User: The target is biphenyl 2,3-dioxygenase from Pseudomonadota. Its sequence is: MTAPTRLSHIVHRTNELKVMCDWYCAVLEAHVVFANDRIAFLTYDDEHHRIAFAATAEFAPRPTVPTVGFYHVAFTYETLGDLLDTYERLLAAGIRPWRTINHGPTMSFYYADPDGNDVELQVDRFKDPLDAQTWMHGTAFANNPIGIEVRPEDLRRRLEDGEPFDSIMVREDELAL

The starting design is a 78-residue minibinder: DFEDEFIEQRMDYEISVAGSRVFAYKKFKNGNSPFGVDYEKTRKELFEKLKEIYEKFKDYMDEEDLEALKEMLEEVEN

Predicted structure:
Amino acid sequence: MTAPTRLSHIVHRTNELKVMCDWYCAVLEAHVVFANDRIAFLTYDDEHHRIAFAATAEFAPRPTVPTVGFYHVAFTYETLGDLLDTYERLLAAGIRPWRTINHGPTMSFYYADPDGNDVELQVDRFKDPLDAQTWMHGTAFANNPIGIEVRPEDLRRRLEDGEPFDSIMVREDELAL
Amino acid sequence: DFEDEFIEQRMDYEISVAGSRVFAYKKFKNGNSPFGVDYEKTRKELFEKLKEIYEKFKDYMDEEDLEALKEMLEEVEN
């Protein structure tokens, strides 16, 4: 049995190398491993790079019509507190998510980078992936496979009030069942 | 209903992209121009984009959206 052990890195083409590097360093708390006038490699852990940018040509701008291709990349945080700390830090810097949603299996905050690529920052509800799969076969997901919009400030308040993680991660539409 | 939800989501996306660009370009205010970027041109482009977002979506904006745009405009006005 031979499968990949991990996702190594992603690479973006961009016309705005410095702009993209600065944004990803801020959002992911990453740092530059290598850069010149044409390329940059970033990481946020012990890997040699996780995100890279190639400014190797004058590229066409993003399409403005629905177009097939890469949709978004997601990054998982260990705790809801980590996700909320990140949200609050980014908001103070003027980086605002466009969607904050409880999908059920994840609590997810969606951002757009300076080129308009989607970045999802998330925390998993279930420690065991089999529990997430079981939940997704239930009635709440059948009725709403997208999710319920949330307010990060409400999540912060509930966490600070001592509400357990498992309770905060319940979608409102599960309670109606 | 469905139409309003699509428009509001598109608005939120455009505000998010605009905020990301303002974040990245705001250090140009002091005349530094990494990679040869003309700060005055960039500031004008961002300012016009923010006005375009307001005009396109003003009927859908709540107080938080308007405050976000106001803060962004303040960053690029100078």
């Amino acid at each position: 049995m031979t499968a990949p052990t991990r996702l190594s890195h992603i690479v973006h083409r961009t016309n705005e190398l410095k702009v993209m590097c600065d944004w990803y360093c801020a959002v992911l708390e990453a740092h530059v491993v290598f850069a010149n006038d044409r390329i940059a490699f970033l990481t946020y852990d012990d890997e040699h790079h996780r995100i890279a940018f190639a400014a190797t040509a004058e590229f066409a701008p993003r399409p403005t019509v629905p177009t097939v291709g890469f949709y978004h990349v997601a990054f998982t945080y260990e705790t809801l507190g980590d996700l909320l700390d990140t949200y609050e830090r980014l908001l103070a810097a003027g980086i605002r998510p466009w969607r904050t949603i409880n999908h059920g299996p994840t609590m997810s905050f969606y951002y757009a980078d300076p080129d308009g690529n989607d970045v999802e920052l998330q925390v998993d509800r279930f420690k065991d992936p089999l529990d997430a799969q079981t939940w997704m076969h239930g009635t709440a997901f059948a009725n709403n496979p997208i999710g319920i919009e949330v307010r990060p400030e409400d999540l912060r308040r509930r966490l600070e009030d001592g509400e357990p993680f498992d309770s905060i991660m319940v979608r409102e539409d599960e309670l109606a069942l | 209903d469905f139409e309003d939800e699509f428009i509001e989501q598109r608005m939120d996306y455009e505000i998010s992209v605009a905020g990301s660009r303002v974040f990245a370009y705001k250090k140009f205010k002091n005349g530094n121009s990494p990679f040869g970027v003309d700060y005055e041109k960039t500031r004008k482009e961002l300012f016009e984009k923010l006005k375009e977002i307001y005009e396109k979506f003003k009927d859908y904006m709540d107080e938080e959206d308007l405050e976000a745009l106001k803060e962004m405009l303040e960053e690029v006005e100078n």

What site does it cover?

Advisor: The binder's first helix lies across a patch that includes the target's Trp23, Trp98 and Ala112 through Gly116, while its third helix reaches the target's Arg96 and Arg151. All structures and binding outcomes here are computed, with nothing measured in a laboratory.

User: How would the binder substitutions Arg21Met and Tyr25Asp change its engagement with the target?

Advisor: They are predicted to weaken it greatly. In the first helix, Arg21 forms a salt bridge with target Glu16 and a hydrogen bond to the backbone of target Pro114. Methionine offers neither and only grazes the proline. Position 25 has no stable contact before or after, so losing arginine is the likelier cause. The starting design stays.

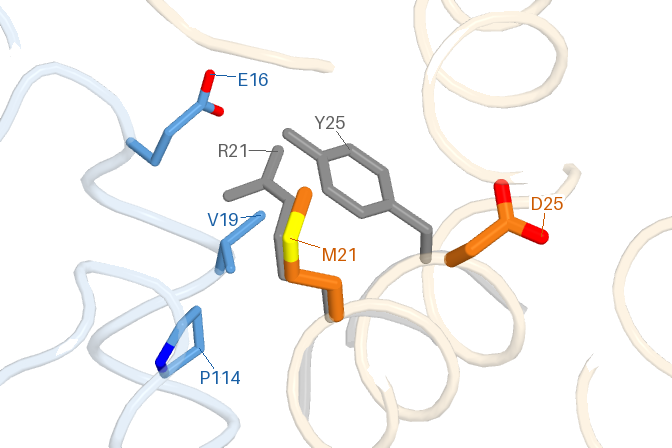
Arg21Met and Tyr25Asp are shown with old side chains in gray, new ones in orange, and target Glu16, Val19 and Pro114 in blue. Each close-up shows one of several predicted models, with close polar atoms joined by dashes; the discussion ignores those that don't recur across predictions.

User: Does the Phe23Leu, Lys26Phe, Pro34Gln mutant hold on more tightly?

Advisor: Seemingly not; its predicted grip loosens sharply. Originally, Phe23 nestles against the target's Trp23, Ala26, Ala93 and Ile95, Lys26 brushes that same Ala93, and loop residue Pro34 meets target Lys18. The mutant cannot be placed reliably. Leucine may underfill the hydrophobic patch, though its effect is not isolated.

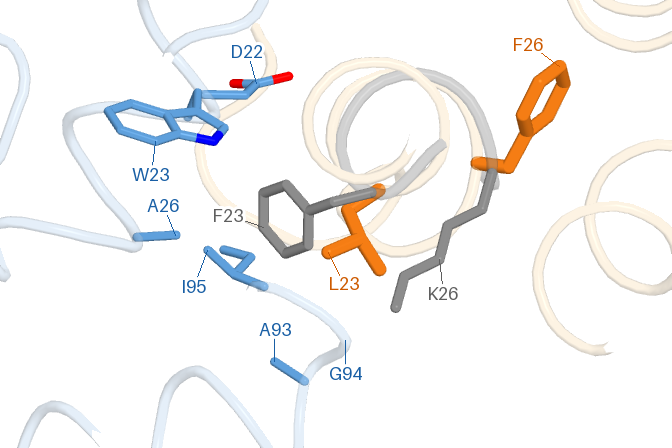
Phe23Leu and Lys26Phe appear beside target Trp23, Ala26, Ala93 and Ile95.

User: Should Ser16Val and Tyr25Arg go into affinity maturation?

Advisor: No; they are predicted to undermine binding severely, leaving no dependable bound structure. The binder's Ser16 rests against target Trp98 and hydrogen-bonds to the target backbone at Arg96 and Ala112. Valine lacks the hydroxyl and adds a branch, probably a poor match for this spot, although Arg25 could contribute.

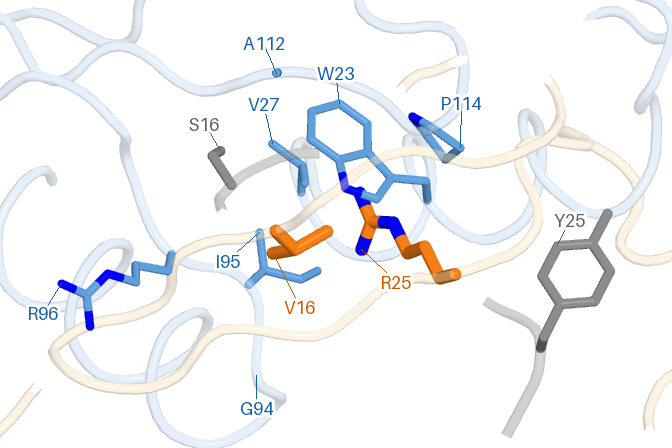
Ser16Val and Tyr25Arg are overlaid on the earlier design's pose, with target Arg96, Ala112 and Pro114.

User: Up, down, or flat: binding after Arg21Lys and Ala24Leu?

Advisor: Far down in the prediction, with no trustworthy placement. Lysine keeps the charge but may not reach both target Glu16 and Pro114 as arginine does. Leucine may also be too bulky where the binder's Ala24 meets target Val19.

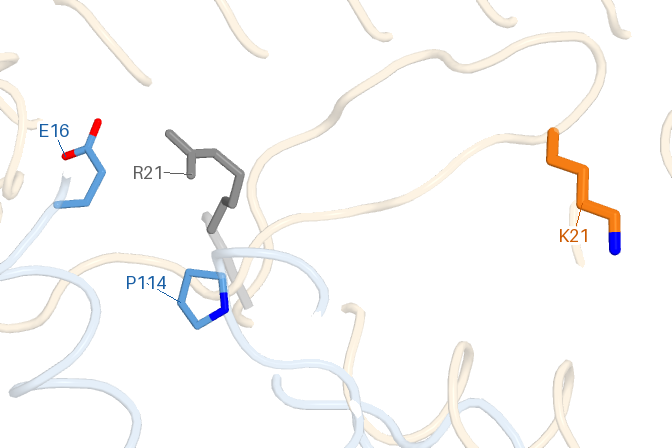
Arg21Lys is overlaid on the earlier design's pose near target Glu16 and Pro114.

User: What would Gly19Gln, Pro34His and Glu64Asp do to engagement?

Advisor: They weaken the modelled engagement. Gln19 adds a hydrogen bond to target Arg96's backbone, but His34 only skims target Lys18, where proline sat closely. In the third helix, the shorter Asp64 loses the salt bridge to target Arg151, and Ala68 leaves target Arg96. These losses seem to outweigh the gain.

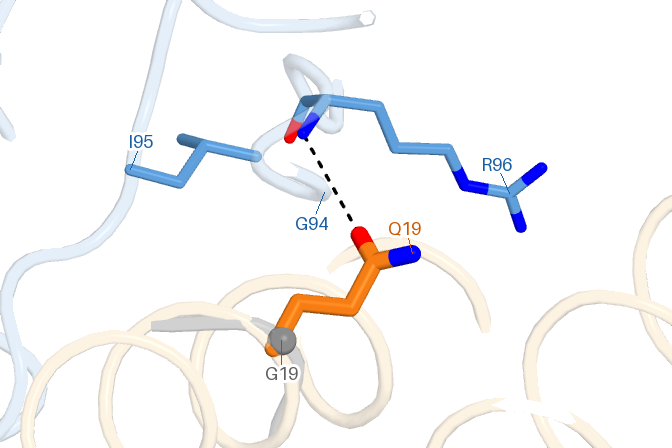
Gly19Gln is shown with target Gly94, Ile95 and Arg96.

User: Is the grip tighter with Tyr13Leu and Arg21Lys?

Advisor: Seemingly not; it is predicted to be far looser, and the binding arrangement is uncertain. The binder's Tyr13 lies against target Trp98 and hydrogen-bonds to target Gly116's backbone, a bond leucine's side chain cannot make. Lys21 again accompanies a large drop, but either substitution could be responsible.

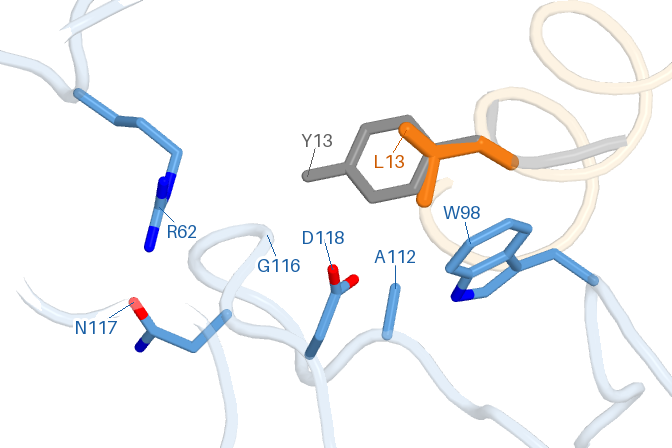
Tyr13Leu appears among target Trp98, Ala112, Gly116 and Asp118.

User: Do Gln9Glu, Tyr13Arg and Ala68Ile belong in affinity maturation?

Advisor: Not as a set; computed binding declines. Positions 9 and 13 still touch target Trp98, and Glu9 and Arg13 gain salt bridges to target Arg99 and Asp118, respectively. However, Arg13 approaches the target's Arg62, which may repel it. Ile68 keeps the contact with target Arg96, whose salt bridge shifts from binder Asp65 to Glu64. The starting design remains the best design so far.

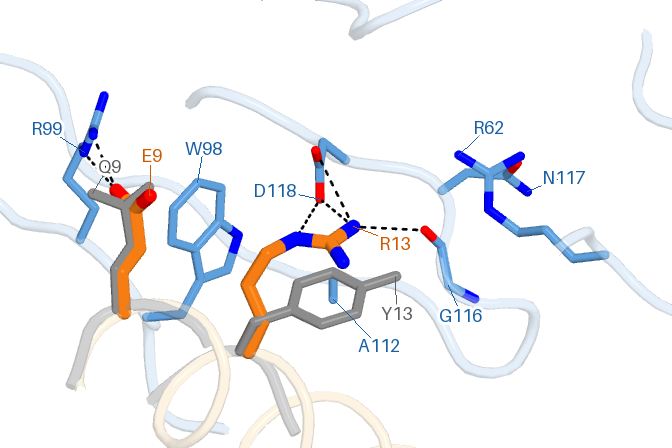
Tyr13Arg and Gln9Glu are shown with target Arg62, Trp98, Arg99 and Asp118.

User: Is binding up, down, or flat after Asp12Lys, Tyr13Arg and Val17Gln?

Advisor: Up, by prediction, making this the best design so far. Lys12 and Arg13 maintain contact with target Trp98, and Arg13 pairs with target Asp118, this time without the close like charge. Where Val17 hardly reached the target, Gln17 hydrogen-bonds to its backbone at Pro114. Binder Glu71 also replaces Asp65 as target Arg96's partner. The added polar contacts plausibly help, and all three substitutions carry forward, with none singled out.

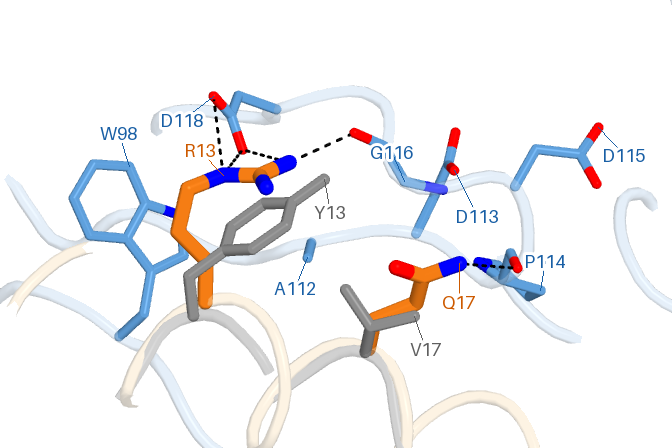
Tyr13Arg and Val17Gln appear beside target Trp98, Pro114, Gly116 and Asp118.

User: How would adding Gln9Ile, Phe28Leu and Glu64Thr change engagement?

Advisor: Predicted engagement is about unchanged, so they are not kept. Ile9 still leans on target Trp98, while Leu28 retains target Lys18 but loses target Val19. The salt bridges from binder positions 64 and 21 both disappear. The contacts do not explain why this costs so little.

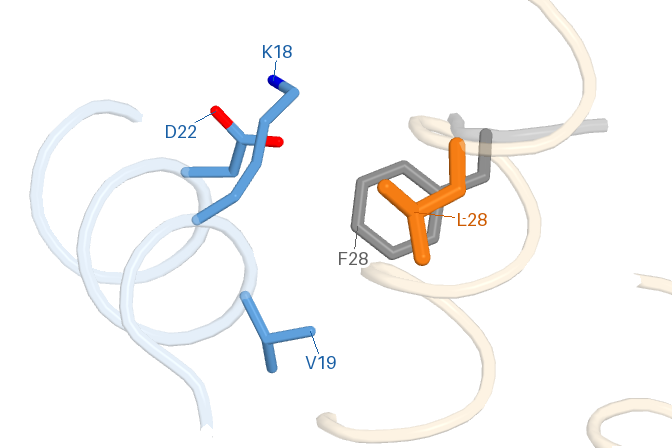
Phe28Leu is shown with target Lys18, Val19 and Asp22.

User: Does the Ser16Thr, Phe23Leu mutant hold the target more tightly?

Advisor: Apparently not; its modelled hold is much weaker, with no reliable placement. Threonine keeps a hydroxyl, but its extra methyl may crowd the target backbone that Ser16 bonds to. Leu23 also removes the aromatic ring from beside target Trp23, so the blame cannot be divided.

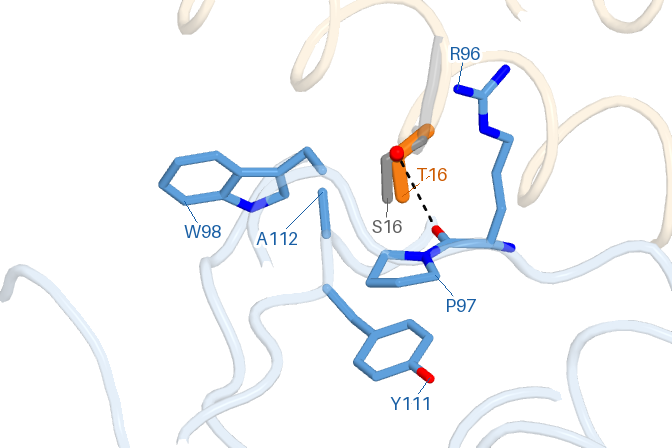
Ser16Thr appears among target Arg96, Trp98 and Ala112.

User: Should Gly19Ser and Ser33Ala go into affinity maturation?

Advisor: Yes; they are predicted to boost binding, and both join the best design so far. Gly19 scarcely touched target Gly94, whereas Ser19 sits against target Arg96 and hydrogen-bonds to its backbone. The binder's Tyr25 also gains a hydrogen bond to target Glu16 and contact with target Val19. Loop position 33 has no lasting contact either way, so Ser19 seems the likelier contributor.

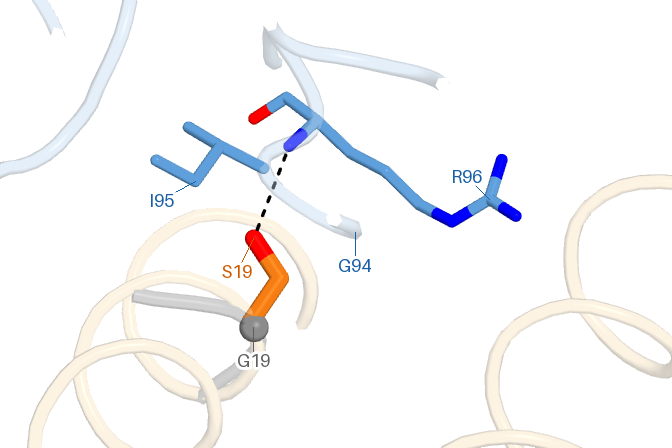
Gly19Ser is shown beside target Gly94, Ile95 and Arg96.

User: Up, down, or flat with Arg21Tyr and Glu64Gln?

Advisor: Predicted binding goes down. Tyr21 hydrogen-bonds to target Glu16 but gives up arginine's salt bridge and its bond to target Pro114. Gln64 loses the pairing with target Arg151, and the binder's Tyr25 disengages. Neutral groups seem to replace these charges imperfectly.

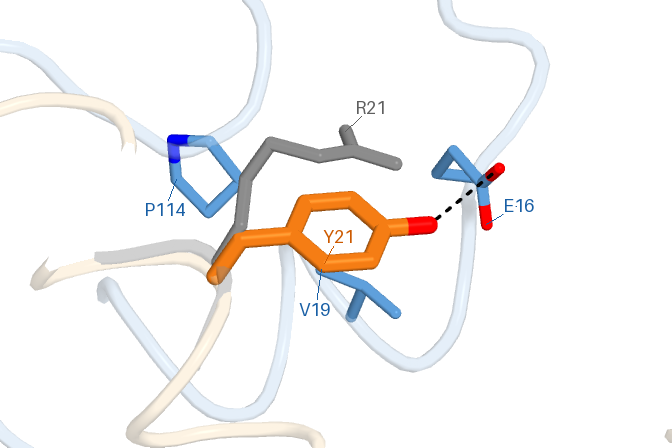
Arg21Tyr appears with target Glu16, Val19 and Pro114.

User: How would Ser19Asp, Arg21Asn and Glu64Leu affect engagement?

Advisor: They are expected to weaken it greatly. Asp19 trades the backbone bond at target Arg96 for a salt bridge. Asn21 keeps the bond to target Pro114, but the bridges to target Glu16 and Arg151 vanish, as do binder Tyr25's contacts. The new charge pair apparently cannot compensate.

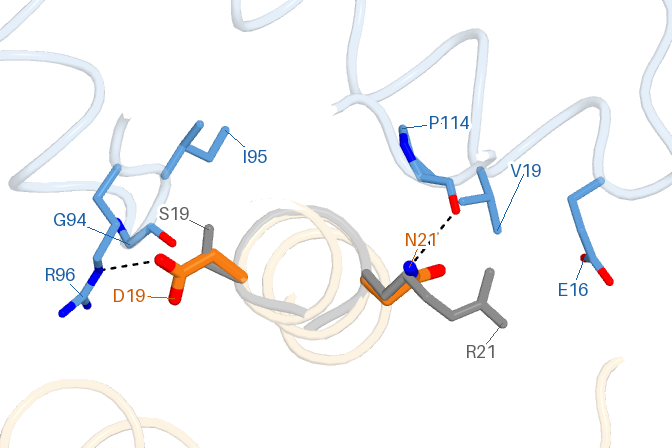
Ser19Asp and Arg21Asn are shown with target Glu16, Arg96 and Pro114.

User: Does the Phe23His, Glu71Ile mutant grip more firmly?

Advisor: Seemingly not; its computed grip loosens. His23 hydrogen-bonds to target Ala93's backbone and still touches target Ile95, but loses the target's Trp23 and Ala26. Binder Arg13 and Tyr25 lose hydrogen bonds too. Position 71 has no persistent contact in either the best design so far or this mutant, which points toward the smaller, more polar ring.

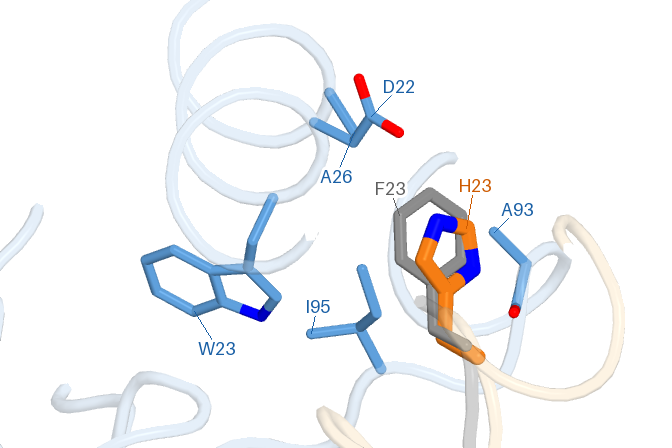
Phe23His appears among target Trp23, Ala26, Ala93 and Ile95.

User: Are Arg13Gln and Ser20Leu worth taking into affinity maturation?

Advisor: No; predicted binding falls steeply, and no convincing complex emerges. Glutamine lacks the charge that pairs Arg13 with target Asp118. The binder's Ser20 hydrogen-bonds to target Trp23 and the backbone of target Ala112, in a space probably too tight for leucine. Either loss could matter.

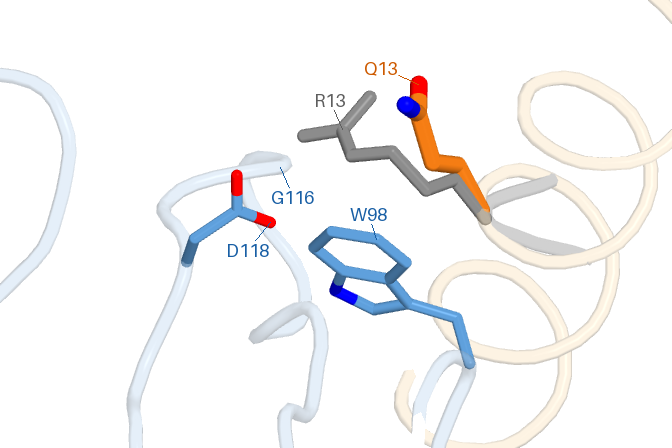
Arg13Gln is overlaid on the earlier design's pose, with target Trp98, Gly116 and Asp118.

User: Up, down, or flat: binding after Phe23His and Ala68Ile?

Advisor: Down, as modelled. His23 again gains the bond to target Ala93 while losing target Trp23 and Ala26, and binder Tyr25 disengages. Ile68 touches target Arg96 just as alanine did. The decline in both histidine mutants suggests that hydrophobic coverage is worth more here than a hydrogen bond.

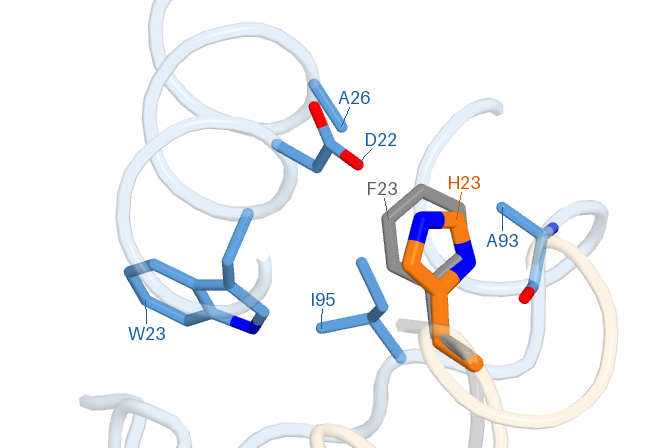
Phe23His is shown beside target Asp22, Trp23, Ala26, Ala93 and Ile95.

User: Which design is best overall?

Advisor: The one carrying Asp12Lys, Tyr13Arg, Val17Gln, Gly19Ser and Ser33Ala. It is predicted to bind far better than the start, with a confidently modelled interface. Its sequence is: DFEDEFIEQRMKREISQASSRVFAYKKFKNGNAPFGVDYEKTRKELFEKLKEIYEKFKDYMDEEDLEALKEMLEEVEN

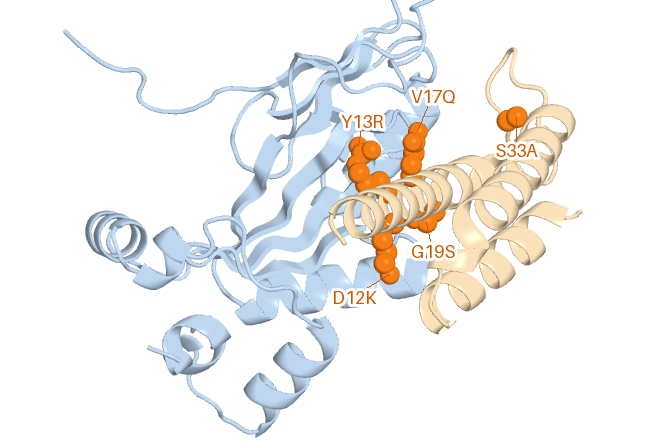
The whole final complex shows the target in pale blue, the binder in pale orange, and side chains that differ from the start as orange spheres.

User: What does this target want from a binder?

Advisor: The predictions favor a first helix that hydrogen-bonds to the target's exposed backbone, using small serines at binder positions 16, 19 and 20 and a longer glutamine at 17. They favor phenylalanine at 23 for the hydrophobic patch around target Trp23, and arginines at 13 and 21, which in the final design pair with target Asp118 and Glu16 while also bonding to backbone.

Around this core, binder positions 9 and 12 rest on target Trp98, while Ala24, Tyr25 and Phe28 cover target Val19. Positions 9, 28 and 64 appear more tolerant, since changing them together leaves predicted binding similar.

Because every mutant combines substitutions, these preferences are inferences. With that limit, the predictions argue against branched or bulky side chains at 16 and 20, leucine or histidine at 23, and replacing Arg21. They also caution against judging by added contacts alone, since several mutants gain a hydrogen bond or salt bridge and still lose predicted affinity.